# Antibody mutations against the Factor VII-activating protease kringle domain

The target is the kringle domain of human Factor VII-activating protease.

Target sequence: DCYVGDGYSYRGKMNRTVNQHACLYWNSHLLLQENYNMFMEDAETHGIGEHNFCRNPDADEKPWCFIKVTNDKVKWEYCDVSAC

Starting antibody Fv, with each chain numbered sequentially: VH: QVQLVQSGAEVKKPGASVKVSCKASGYTFTDYYIHWVRQAPGQGLEWMGRINAHDGYTKYAPRLQDRVTMTRDTSTSTVYMELSSLRSEDTAVYYCARININDGTILYWGQGTTVTVSS VL: DVVMTQSPLSLPVTLGQPASISCKSSQSLDGLRAFFGFNWFQQRPGQSPRRLIYEISNRDSGVPDRFSGSGSGTDFTLKISRVEAEDVGVYYCMQKFQGLHTFGQGTRLEIK

All structures and outcomes are computed predictions, untested by experiment.

## Round 1: heavy D55Y + Y57D

Heavy D55 grazes target G5, while heavy Y57 rests on G5 and D6. With both mutated, predicted binding is essentially unchanged, and the starting design remains the current lead. Heavy Y55 packs against target V4 and G5 and hydrogen-bonds to the Y3 and C84 backbones, but heavy D57 makes no lasting contact. Gain and loss may cancel.

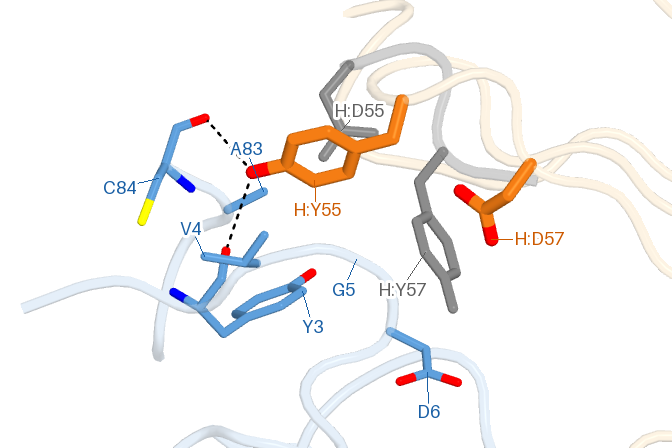
Heavy D55Y + Y57D near target Y3, G5, D6 and C84, with old side chains gray, new ones orange and target residues blue. Throughout, dashed lines are the polar contacts of just the one model drawn; some don't hold up in repeat predictions, and the text doesn't count them.

## Round 2: heavy H54K + light L32F + R33F + L100R

Heavy H54 touches target A83, light L32 covers E34, F66, V74 and K75, and light L100 has no stable contact. Light R33 lies against target Y36, W64 and W76, forming salt bridges with D58 and D60. Predicted binding is reduced. Heavy K54 gains a hydrogen bond to target A83, but the pose shifts and light F33 cannot form salt bridges, a plausible cost.

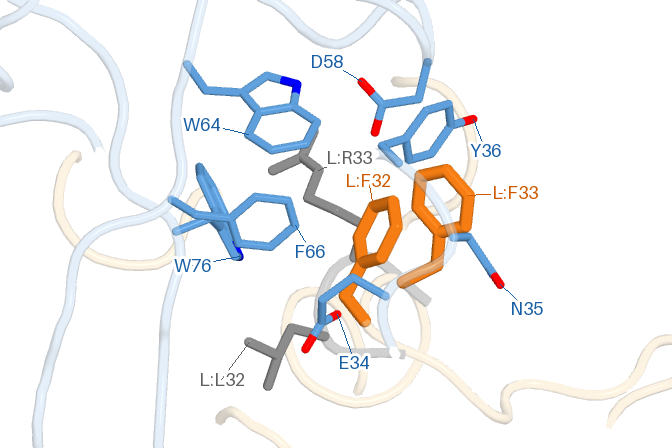
Light L32F + R33F beside target Y36, D58, W64 and F66.

## Round 3: heavy Y57N + light G31K + L32Y + F36D

Heavy Y57 covers target G5 and D6, light G31 and L32 adjoin E34, and light F36 meets W76. These mutations reduce predicted binding. In a shifted pose, light K31 and D36 hydrogen-bond to target N35 and W76, respectively. Lost packing may outweigh this: heavy N57 disengages, and light Y32 leaves target F66 and V74 for N35.

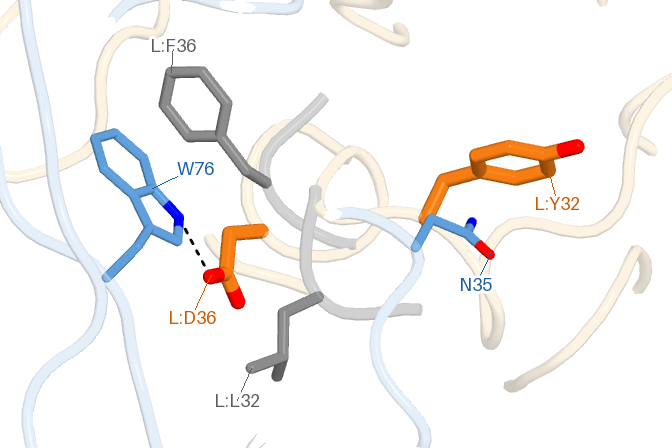
Light L32Y + F36D near target N35 and W76, with the old binder overlaid on the new pose.

## Round 4: heavy Y33F + light F36L

Heavy Y33 hydrogen-bonds to the target E61 backbone, and light F36 leans on W76. Predicted binding is improved, making this the current lead. Heavy F33 loses that bond but packs against target D6 as well as E61, while light L36 only grazes K75 and W76. Heavy N52 and D55 gain bonds to the target G5 backbone, suggesting better loop seating, though either mutation could be responsible.

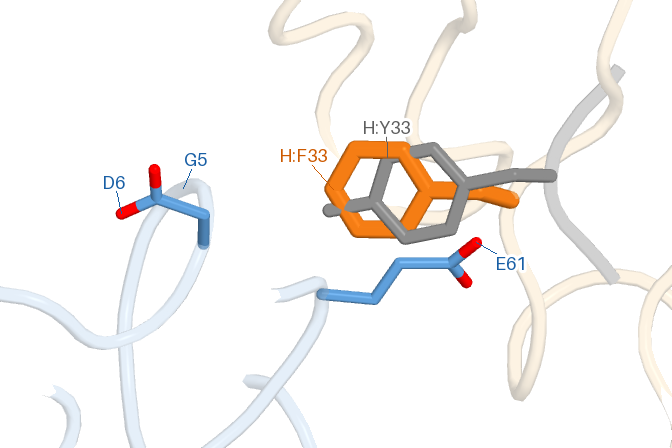
Heavy Y33F beside target G5, D6 and E61.

## Round 5: heavy F33Y + light R33F

Heavy F33 contacts target D6 and E61, and light R33 pairs with D58 and D60. Here predicted binding is greatly reduced. Heavy Y33 bonds to the target D6 backbone, while light F33 moves onto E34, F66, V74 and K75, partly displacing light L32. Vacating the acidic, aromatic pocket probably contributes.

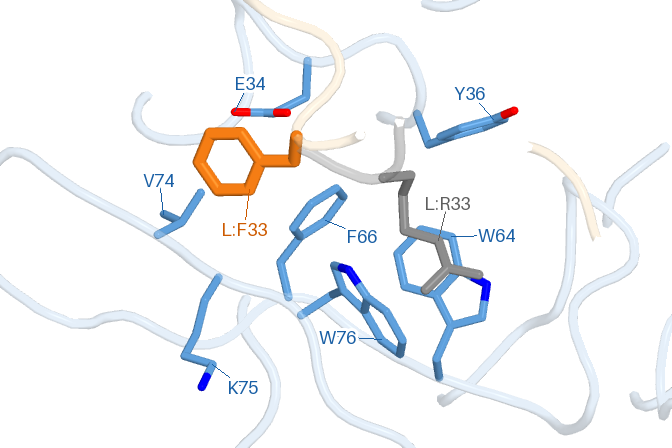
Light R33F among target Y36, W64, F66 and V74.

## Round 6: heavy Y57T + K59V

Heavy Y57 lies over target G5 and D6, and heavy K59 brushes A59. Predicted binding is sharply reduced. The complex cannot be placed reliably, so contacts offer no explanation.

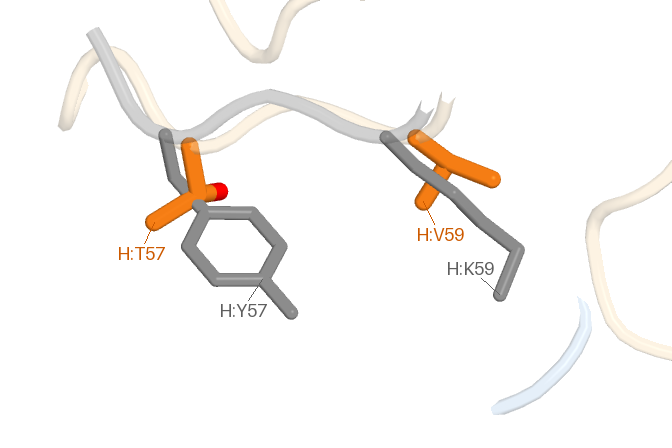
Heavy Y57T + K59V, with the old binder overlaid on the new pose.

## Round 7: heavy F33Y + light Q98E

Heavy F33 touches target D6 and E61, while light Q98 hydrogen-bonds to Y36. The pair reduces predicted binding. Heavy Y33 bonds to the target G5 and E61 backbones, but heavy N52 and D55 release G5. Light E98 loses the bond to target Y36 and may be repelled by D58.

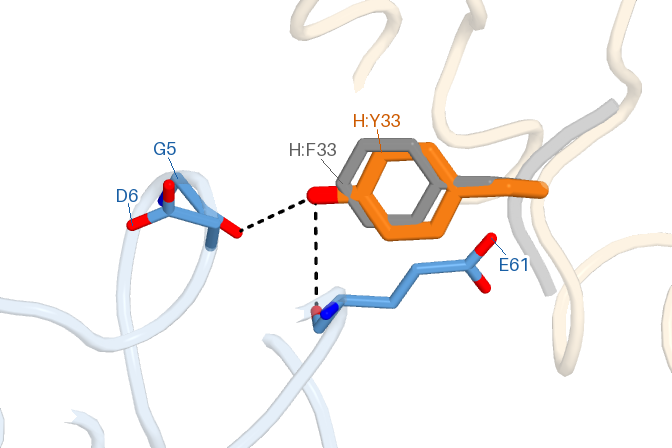
Heavy F33Y beside target G5, D6 and E61.

## Round 8: heavy Y57F + N100D + light L32I

Heavy Y57 covers target G5 and D6, heavy N100 has no lasting contact, and light L32 meets target E34, F66 and V74. Predicted binding is reduced. Heavy F57 preserves its packing, and light I32 adds target K75 and W76. Heavy D100 skims target Y78, and its charge may suit this acidic surface poorly, though the contacts show no clear cause.

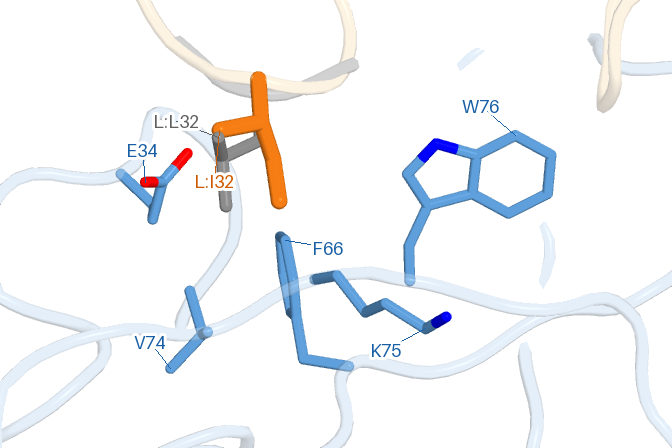
Light L32I against target E34, F66, V74, K75 and W76.

## Round 9: light L32R + L36F + Q98I + G99Y

Light L32 contacts target E34, F66 and V74, and light Q98 bonds to Y36. Light L36 and G99 touch the target only faintly. Predicted binding is about the same, so the current lead stays. Light R32 trades target F66 for a salt bridge with E34, light F36 meets W76, and light I98 contacts D58 instead of Y36. These exchanges may balance out.

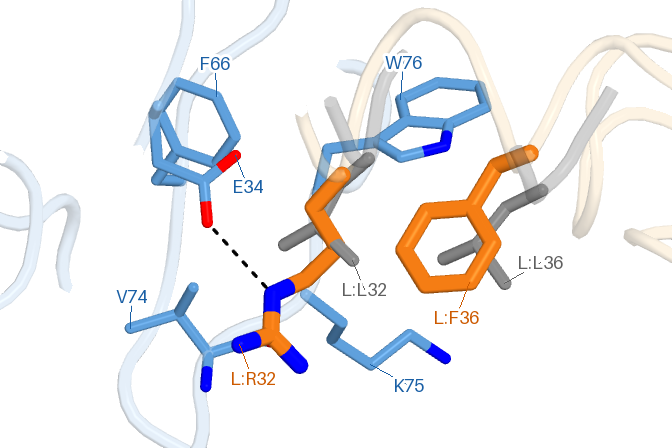
Light L32R + L36F near target E34, V74 and W76.

## Round 10: heavy Y57F + N100D + light L32I + L100R

The round 8 mutations return with a change at light L100, which has no stable target contact. Predicted binding is improved, and all four enter the current lead. Heavy F57 and light I32 pack much as in round 8, and heavy R50 gains a bond to the target D60 backbone. The comparison credits light L100R in this background, although the arginine makes no steady contact. It may offset the added negative charge or attract the acidic target from a distance.

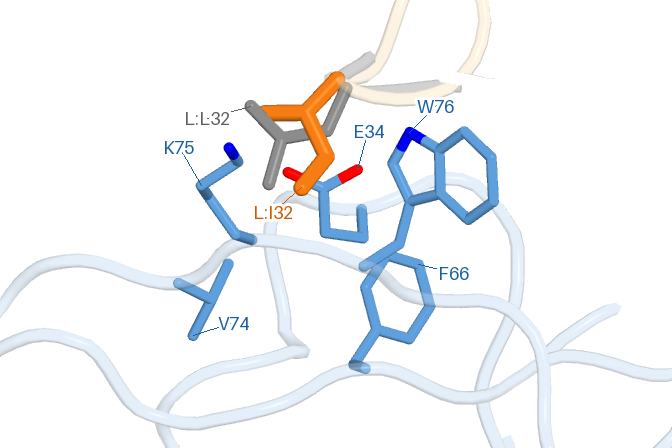
Light L32I beside target E34, F66, V74 and K75.

## Round 11: heavy N52H + I99Y + D103F + light G99V

Heavy N52 bonds to the target G5 backbone, and heavy I99 packs against E61 and Y78. Heavy D103 grazes target W76, as light G99 does D58 and A59. A large reduction in predicted binding follows. Heavy H52 loses the hydrogen bond, and heavy Y99 and I101 lose target Y78. The bulkier side chains may disturb a close fit.

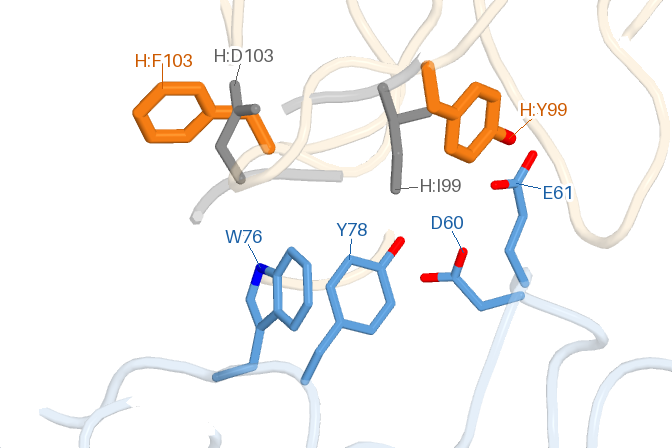
Heavy I99Y + D103F near target E61, W76 and Y78.

## Round 12: heavy L107A + light F35L + I56V

None of these residues consistently touches the target. Predicted binding is slightly improved, and the variant becomes the current lead. The smaller replacements also stay out of contact, but light I32 now reaches target W76, perhaps through a subtle loop adjustment.

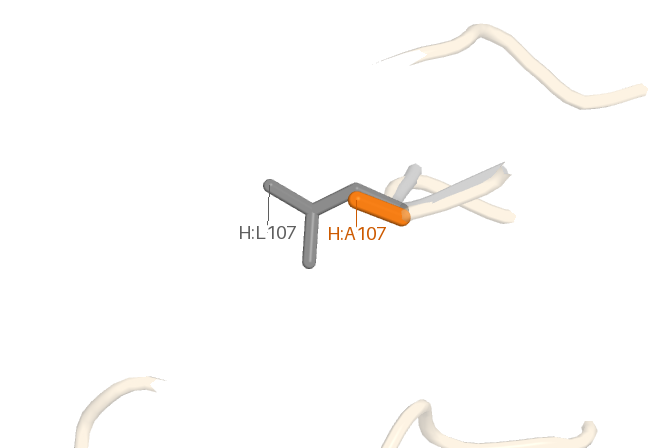
Heavy L107A, with no target residue close enough to show.

## Round 13: heavy F57Y + D100N

Heavy F57 rests on target G5 and D6, while heavy D100 has no steady partner. Reverting both leaves predicted binding essentially unchanged, and the current lead is kept. Contacts are also the same, suggesting that neither the hydroxyl nor the charge matters much here.

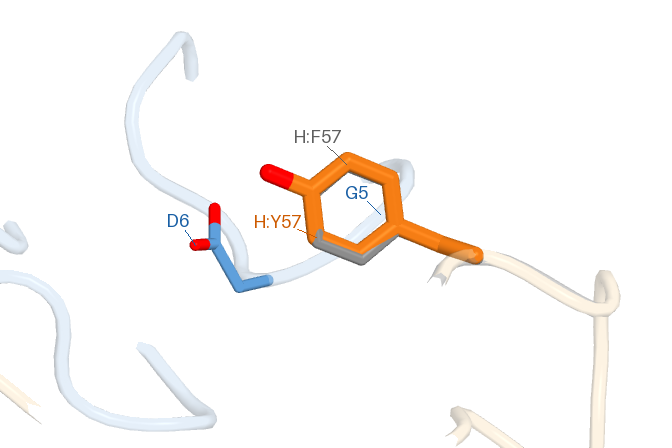
Heavy F57Y over target G5 and D6.

## Round 14: heavy F33Y + F57Y + light I32F + R33F

Both heavy phenylalanines touch target D6, light I32 covers the patch around F66, and light R33 pairs with D58 and D60. Predicted binding is strongly reduced. Heavy Y33 loses target D6, and light F32 loses F66 and W76. Light F33 keeps the aromatic contacts without the salt bridges, suggesting that packing cannot replace charge, although the other mutations may contribute.

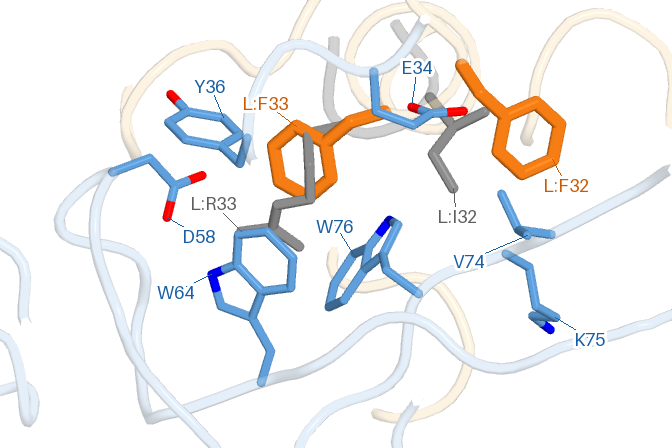
Light I32F + R33F among target E34, Y36, D58, W64 and W76.

## The final design and what the target favors

The best design comes from round 12 and carries heavy Y33F + Y57F + N100D + L107A and light L32I + F35L + F36L + I56V + L100R. Its predicted binding is greatly improved over the start, with a confidently modelled interface.

Final sequence: VH: QVQLVQSGAEVKKPGASVKVSCKASGYTFTDYFIHWVRQAPGQGLEWMGRINAHDGFTKYAPRLQDRVTMTRDTSTSTVYMELSSLRSEDTAVYYCARIDINDGTIAYWGQGTTVTVSS VL: DVVMTQSPLSLPVTLGQPASISCKSSQSLDGIRALLGFNWFQQRPGQSPRRLIYEVSNRDSGVPDRFSGSGSGTDFTLKISRVEAEDVGVYYCMQKFQGRHTFGQGTRLEIK

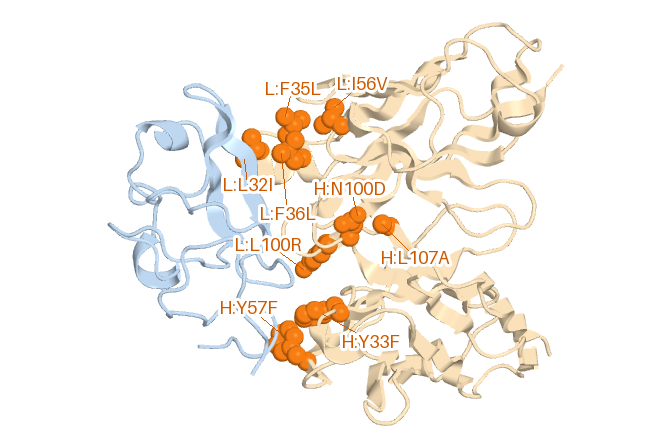
The final complex, with the target pale blue, the binder pale orange and mutated side chains as orange spheres.

The predictions favor arginine at light 33, pairing with target D58 and D60 amid Y36, W64, F66 and W76. Beside it, leucine or isoleucine at light 32 suits target F66 and V74. Heavy R50 and light K96 complement target D6 and D60, and light R100 appears to help indirectly.

On the heavy chain, they favor phenylalanine at 33, either phenylalanine or tyrosine at 57, small polar residues at 52 and 55 for the target G5 backbone, and isoleucines at 99 and 101 against target Y78.

They disfavor phenylalanine at light 33, aromatics at light 32, an acid at light 98 and added bulk at heavy 52 and 99, although each was tried only alongside other mutations.